# A nanobody on the helical face of a WXG100 protein

The surface this nanobody covers is a helical face of a WXG100 family type VII secretion target from Brachybacterium. It offers a hydrophobic patch of leucine, valine and alanine, along with asparagines and charged side chains that can take polar partners.

Target sequence: MAFKGMNPEEGREVAQGVTEAGSQILELIDGVTQLVNSVEWVGPDYDAYRDEWNSFLSGPVAELVNGLEAKGKELTQHAEEQDVTSNQG

Starting nanobody: QVQLVESGGGLVQAGDSLTLSCAASGRTDSTYTMGWFRQHPGKEREFVASIRLTIPKTYYADSVKGRFTISRDDVKNMVYLQMNSLKPEDTAVYYCAASKIIVPTTRADDYDYWGQGTQVTVSS

In silico complex, binder last:
Amino acid sequence: MAFKGMNPEEGREVAQGVTEAGSQILELIDGVTQLVNSVEWVGPDYDAYRDEWNSFLSGPVAELVNGLEAKGKELTQHAEEQDVTSNQG
Amino acid sequence: QVQLVESGGGLVQAGDSLTLSCAASGRTDSTYTMGWFRQHPGKEREFVASIRLTIPKTYYADSVKGRFTISRDDVKNMVYLQMNSLKPEDTAVYYCAASKIIVPTTRADDYDYWGQGTQVTVSS
């Protein structure tokens, strides 16, 4: 009979990779944010750009990271379910 | 919508330790960063420490690095500031702050919610 379901160890390794991707994204965004904060630019146009940058950080970036965390958790849960099925069989 | 309440301030001697606590309540599900600022008499607020709550990372002002530690209890929505080796120049009102941005920042303008502050006084 052909293999069906997930190899739980491989599933956990992929879940860890998904979680690590979130961390790497945040490291890059932290670095770029420091560049945005350090640019020699004074005035209301910069203030508006910084406000839009902060909206980007509180909206799309946060949603992406939370989504990756959720996907990693889902995959971990599938791997856990596979362990239970294999141990019962 | 987010309310922050500091506690743990007081009068101590130089060299002592003190732990400040910040309890967050309300709509905290979109608050990704918390931090501590302090205000000396007649001065503007200055950054002390911050922590990203999602995928934790901590940042410290140079003046407190090695002496202060920021930490959190994500179950209780609490953030702490452990202050060791206190000096008279650490005397200030300490404010807890929270931000919707997921990148910790040293800029007070980037923090959306503020507590009322707790006084820390370090005598010689």
């Amino acid at each position: 009979m052909a293999f069906k379901g997930m190899n739980p160890e491989e599933g956990r390794e992929v879940a860890q990779g998904v979680t690590e991707a979130g961390s790497q994204i945040l490291e890059l965004i932290d670095g770029v944010t420091q560049l945005v904060n350090s640019v020699e630019w004074v005035g209301p146009d910069y203030d508006a750009y910084r406000d839009e940058w902060n909206s980007f950080l509180s909206g799309p970036v946060a949603e992406l990271v939370n989504g990756l965390e959720a996907k990693g958790k889902e995959l971990t849960q599938h791997a856990e379910e596979q362990d239970v099925t294999s141990n019962q069989g | 919508q987010v309310q922050l309440v500091e506690s743990g301030g007081g009068l101590v001697q130089a060299g002592d330790s003190l732990t400040l606590s910040c309890a967050a309540s309300g709509r905290t599900d979109s608050t990704y960063t918390m931090g501590w600022f302090r205000q000396h008499p007649g001065k503007e607020r200055e950054f002390v420490a911050s922590i990203r709550l999602t995928i934790p990372k901590t940042y410290y002002a140079d003046s407190v690095k090695g002496r202060f530690t920021i930490s959190r209890d994500d179950v209780k929505n609490m953030v702490y500031l452990q202050m060791n080796s206190l000096k008279p120049e650490d005397t200030a009102v300490y404010y807890c702050a929270a931000s919707k941005i997921i990148v910790p920042t040293t800029r007070a303008d980037d923090y959306d919610y503020w507590g009322q502050g707790t006084q820390v006084t370090v005598s010689s």

Numbering runs sequentially along each chain and follows no antibody scheme. Every structure and every change in binding described here is a computed prediction, not a measurement.

At the start, the binder's CDR3 lays I101, I102 and V103 across the hydrophobic patch, while its R107 and D110 sit by target R50. CDR2 contributes R52 and I55, both against target L26, and CDR1 contributes Y32. Each trial makes its swaps in the reference, meaning the best design so far, and is judged against it. Swaps always refer to binder residues.

## CDR1 and CDR3

In the Y32F/D110E variant, predicted recognition of the target is far poorer than in the reference. Binder Y32 rests on target A62 and hydrogen-bonds to N66, while binder D110 forms a salt bridge with target R50 and a hydrogen bond with N54. Phenylalanine lacks the tyrosine hydroxyl, and glutamate carries its charge one carbon farther out. Either could upset a polar contact, but the variant cannot be placed reliably, and both swaps are dropped.

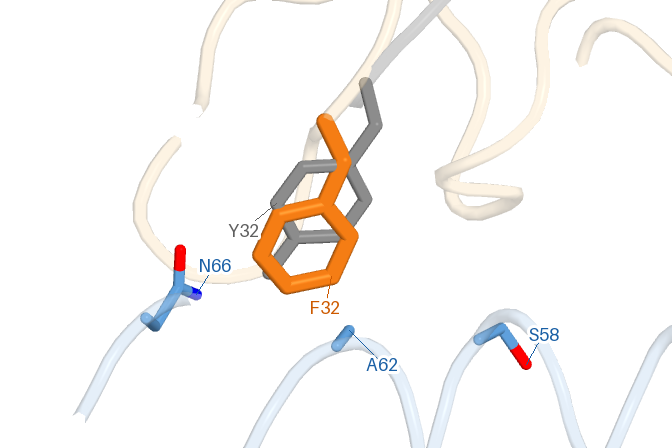
Y32F beside target S58, A62 and N66, with the old side chain gray, the new one orange and target residues blue. In every panel, a dashed line is a polar contact in that particular model; a bond that most other predictions lack is treated as absent in the text.

The binder is next altered by I102L/R107W, and its predicted grip is greatly loosened. Binder I102 nestles among target L26, V61, A62 and V65, and binder R107 lies against target R50 despite their shared positive charge. Leucine branches at a different carbon and tryptophan adds a broad ring, so a poor fit is plausible, though there is no trustworthy model to show it. The reference stands.

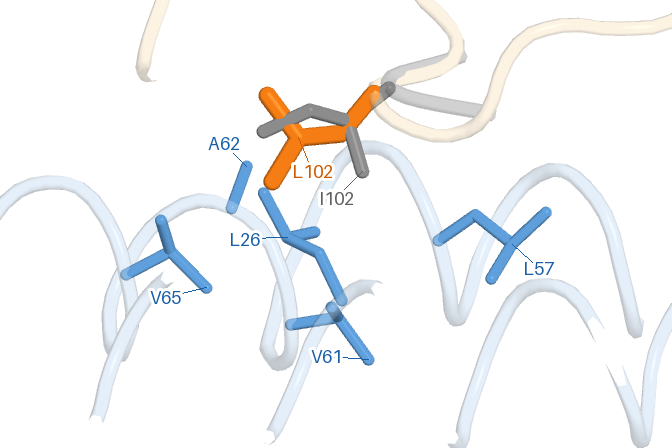
I102L among target L26, L57, V61, A62 and V65.

The predicted binding verdict for Y32V/R107H is much worse. Valine cannot make the side-chain hydrogen bond that tyrosine offers target N66. Histidine, usually neutral, should ease repulsion from target R50, yet the pair shows no benefit. The new contacts are unknown, and the starting design remains the reference.

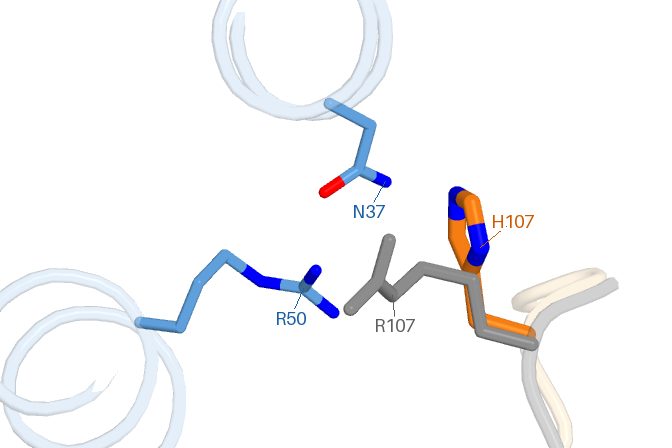
R107H near target N37 and R50.

## CDR2 and its neighbours around target N66 and E69

In the Y32E/I55L variant, predicted recognition is improved over the reference. Binder E32 keeps tyrosine's contact with target A62 and its hydrogen bond to N66, so an aromatic ring is not required there. Where I55 touches target G22, S23, L26 and E69, L55 lies against T19, G22, V65 and E69 and adds a backbone hydrogen bond to E69.

The effects spread to residues that have not changed. Binder T54 now meets target V65 and N66, hydrogen-bonding to the latter, while binder R52 loses its salt bridge to target D30. CDR2 appears to settle into a better position overall, although the credit cannot be divided between the swaps. Both are carried forward in the new reference.

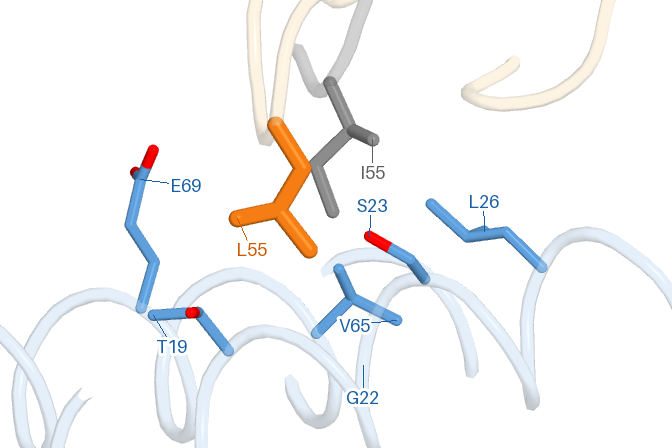
I55L with target T19, G22, S23, L26, V65 and E69.

The binder is altered by L55Y/I102V, and its modelled grip stays about as it was. The larger Y55 extends to target S23 and L26 and hydrogen-bonds to the backbone of T19, in place of the bond to E69. Binder R52 regains its salt bridge with target D30. Against that, the smaller V102 no longer reaches target V65, and binder T54 loses its packing against target V65, N66 and E69. Gains and losses seem to cancel, and the reference is kept.

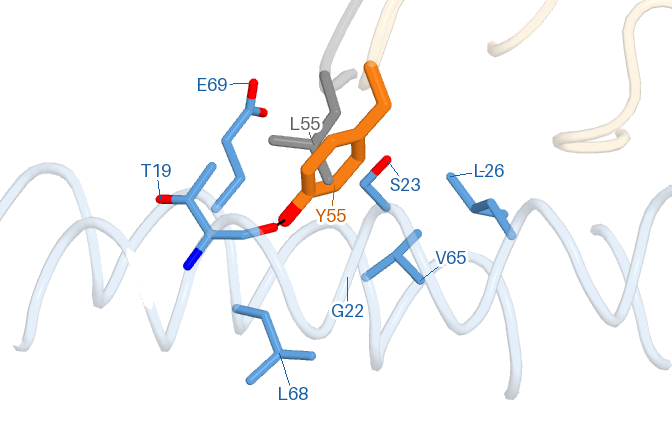
L55Y with target T19, G22, S23, L26, V65, L68 and E69.

For E32G/K100L, the verdict is worsened predicted binding. Glycine has no side chain, and the contacts of binder position 32 with target A62 and N66 disappear. Binder I102 also slips off target V61. Position 100 stays marginal, grazing target S58 as lysine and both L57 and S58 as leucine. The loss at position 32 is the likelier cause, though it is not tested alone. Neither swap is retained.

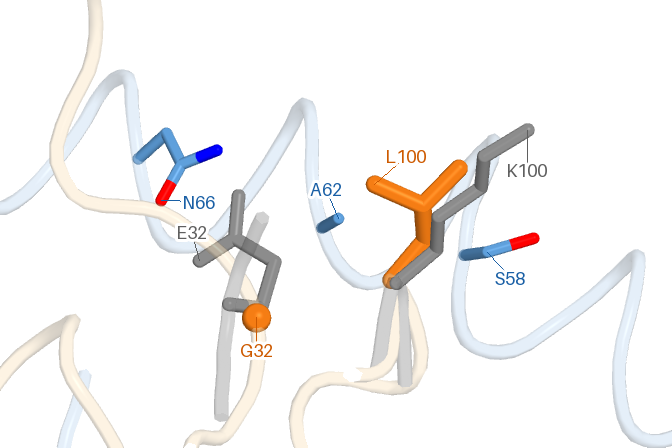
E32G/K100L with target S58, A62 and N66.

## The loops facing target D30 and R50

In the V103R/P104N variant, recognition is predicted to be better than in the reference. Binder V103 sits against target I29, D30, T33 and L57, and binder P104 also leans on D30, so nonpolar groups flank this acid. R103 gives up most of that packing, keeps target T33 and forms a salt bridge with D30, while N104 makes no lasting contact. A reasonable inference is that target D30 benefits from having a positive partner again. Both swaps join the reference.

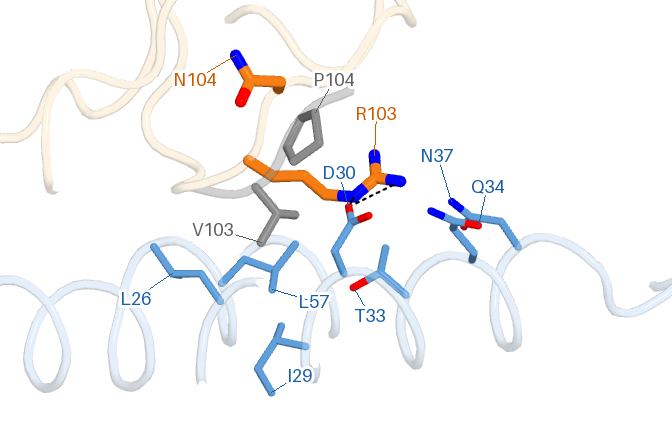
V103R/P104N with target L26, I29, D30, T33, Q34, N37 and L57.

Altering the binder by R52Y/R107D loosens its expected grip severely. In the reference, binder R52 rests on target L26 and binder R107 is close to target R50. An aspartate opposite R50 looks attractive on paper, but no dependable bound arrangement emerges. The rigid tyrosine, the shorter acid or both may be responsible, and the pair is discarded.

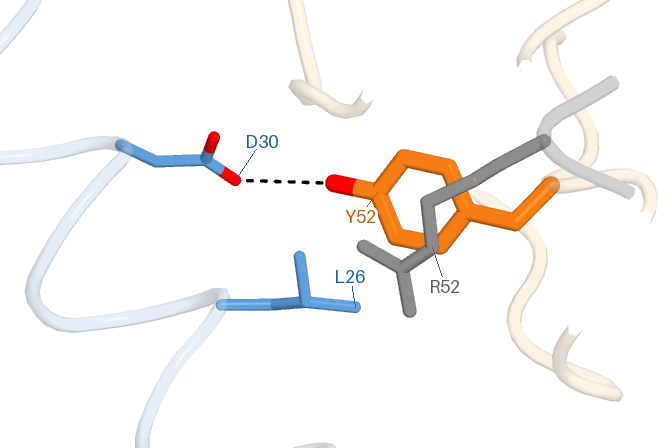
R52Y beside target L26 and D30.

The computed binding verdict on K57Y/R107M is far worse. Binder K57 has no persistent contact with the target, and methionine at 107 removes a like charge near target R50. The old contacts do not explain this result, and the new ones cannot be established. The reference is unchanged.

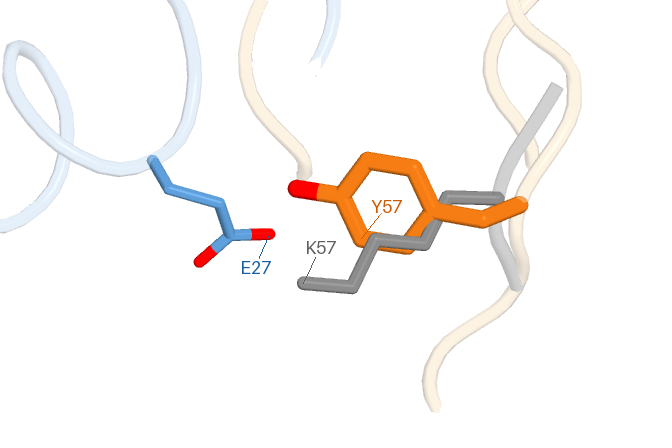
K57Y near target E27, with the variant laid onto the earlier design's pose.

## The flanks at target N54 and E69

In the P56Q/I101V variant, predicted recognition falls far below that of the reference. Binder P56 only brushes target E69, whereas binder I101 presses against target N54 and L57. Proline restricts the backbone and may hold CDR2 in shape, and valine offers one carbon less for packing. Without a credible model of the complex, both explanations remain conjecture. The swaps are set aside.

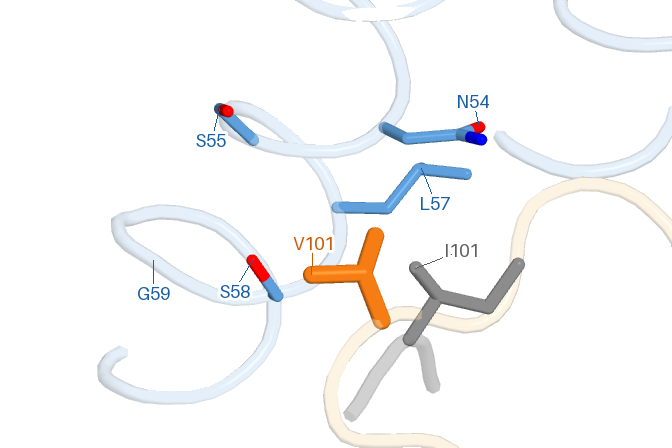
I101V with target N54, S55, L57, S58 and G59, the variant overlaid on the earlier design's pose.

The binder is altered by L55A/D110L, and its predicted grip is much weakened. Alanine is probably too small to cover the surface that L55 occupies between target T19 and E69. Binder D110, whose contact in this reference is the hydrogen bond to target N54, gives way to a side chain that cannot make one. The variant has no well-defined position on the target and is not kept.

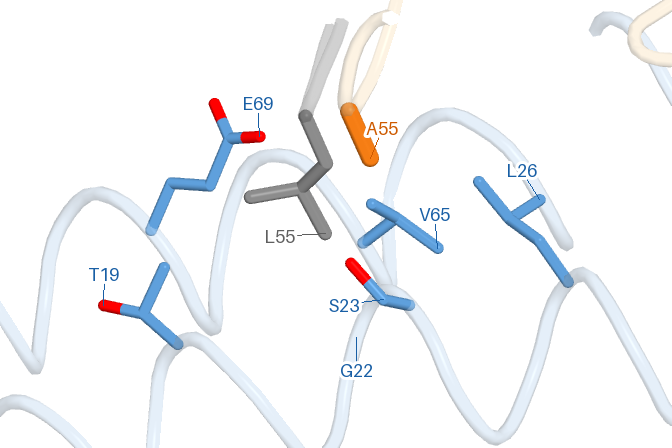
L55A with target T19, G22, S23, L26, V65 and E69.

With P56Y/D110E in the binder, the verdict is a large drop in predicted binding. The proline beside target E69 is lost, and the acid that bonds to target N54 is lengthened. No new contacts can be trusted. D110E has now fared badly with two different partners, which suggests that reach matters here as well as charge. The reference holds.

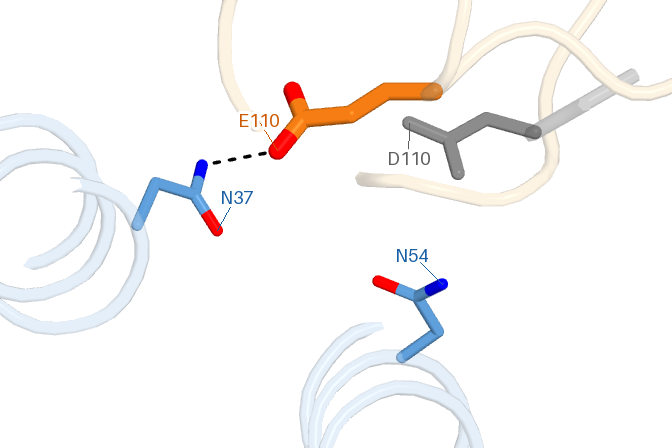
D110E near target N37 and N54.

In the E32D/L55I variant, modelled recognition is far poorer than in the reference, and the bound geometry is uncertain. Aspartate may be too short to reproduce the hydrogen bond from binder E32 to target N66. Isoleucine is the starting residue at 55, so it can be accommodated, but restoring it may undo the seating of CDR2 against target V65 and E69. These conservative-looking swaps are dropped.

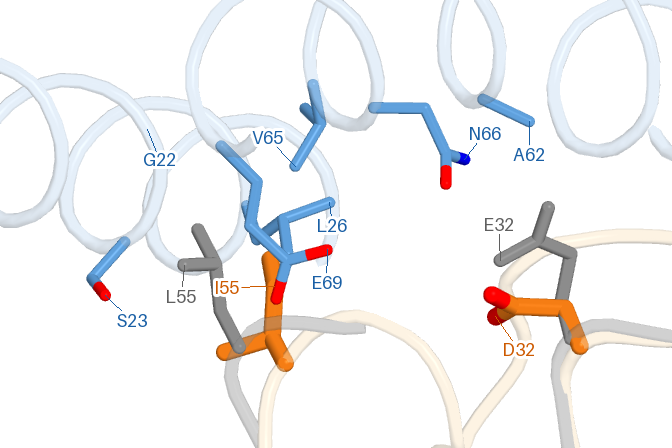
E32D/L55I with target G22, S23, L26, A62, V65, N66 and E69, the variant laid onto the earlier design's pose.

Changing the binder by I101S/R103I greatly slackens its predicted grip. Where I101 lies firmly on target N54 and L57, serine scarcely reaches L57. Binder I103 spreads over target L26, I29, D30, T33 and L57 but forfeits the salt bridge to D30. The wider packing evidently fails to make up for what the pair removes, and the reference stays.

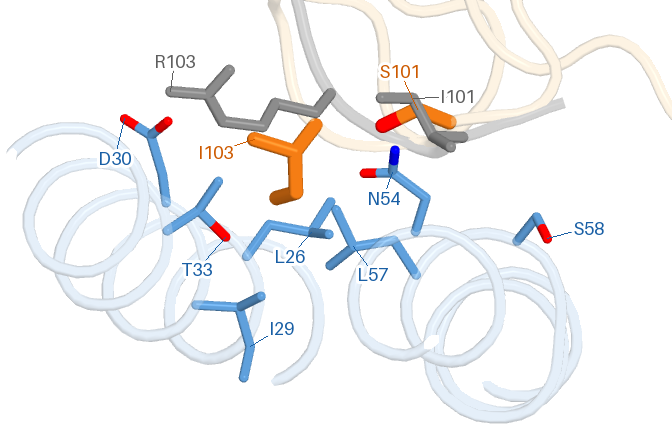
I101S/R103I with target L26, I29, D30, T33, N54, L57 and S58.

The verdict on L55M/D110M is that predicted binding worsens. Binder M55 keeps leucine's contacts, including the backbone hydrogen bond to target E69, and adds L26 and L68. Binder M110 leans on target R50, and binder D109 gains a salt bridge to that arginine, but the hydrogen bond to target N54 is gone. That loss, or the cost of ordering flexible methionines, may outweigh the additions. Neither swap is adopted.

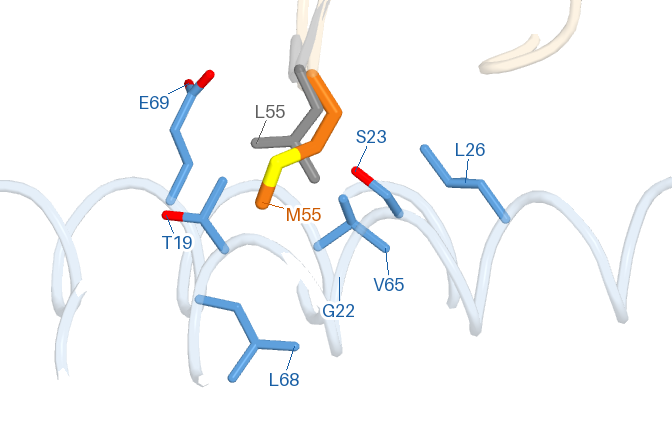
L55M with target T19, G22, S23, L26, V65, L68 and E69.

In the P56G/R107L variant, recognition is expected to be far poorer than in the reference. Glycine may loosen CDR2 where proline skims target E69, and leucine removes the positive charge near target R50. The variant cannot be positioned with any certainty, and these slight contacts do not account for so large a fall. The reference is retained.

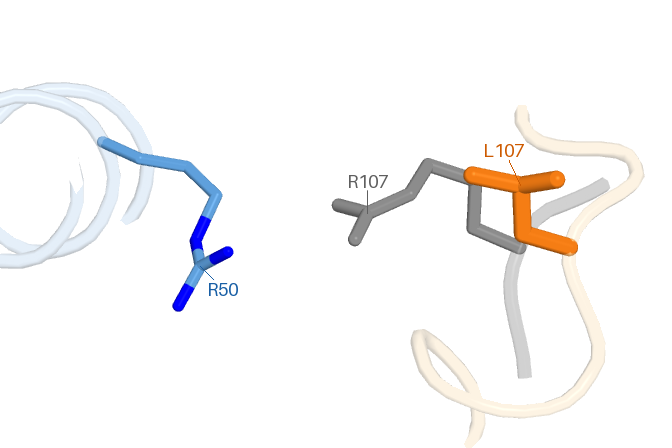
R107L beside target R50.

## The whole interface

The best design is the starting nanobody with Y32E/I55L/V103R/P104N. It is predicted to bind far better than the start, with moderate confidence in the modelled interface.

Final sequence: QVQLVESGGGLVQAGDSLTLSCAASGRTDSTETMGWFRQHPGKEREFVASIRLTLPKTYYADSVKGRFTISRDDVKNMVYLQMNSLKPEDTAVYYCAASKIIRNTTRADDYDYWGQGTQVTVSS

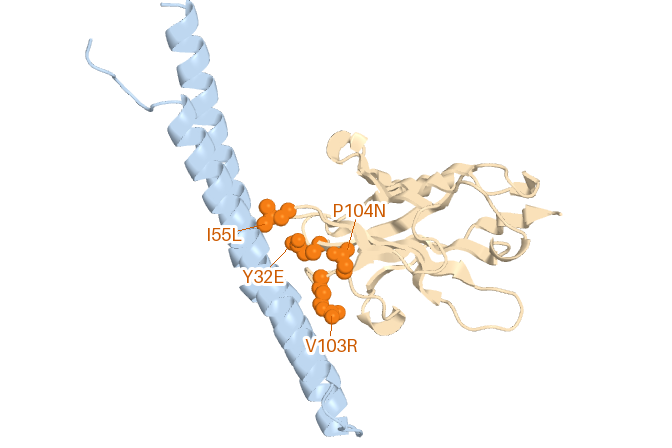
The final complex, with the target pale blue, the binder pale orange and the side chains that differ from the start as orange spheres.

The predictions favor a hydrophobic centre supported by well-placed polar contacts. Binder I101 covers target N54 and L57, I102 fits among target L26, V61, A62 and V65, and R52 also rests on target L26. Position 55 suits a sizeable, largely nonpolar side chain. Leucine is the one retained, though tyrosine does about as well when paired with valine at 102.

Around that centre, the predictions favor glutamate at binder position 32 and threonine at 54 as hydrogen-bond partners for target N66, arginine at 103 opposite target D30, and aspartate at 110 for target N54. They disfavor shrinking binder I101, putting a short or nonpolar residue at 32, and replacing D110. Every variant that replaces binder P56 or R107 also fares far worse, although neither residue shows much favorable contact in the final model. Because all swaps come in pairs, these preferences are inferences, but the safer course in these predictions is to keep both residues, even the arginine that sits near a like charge.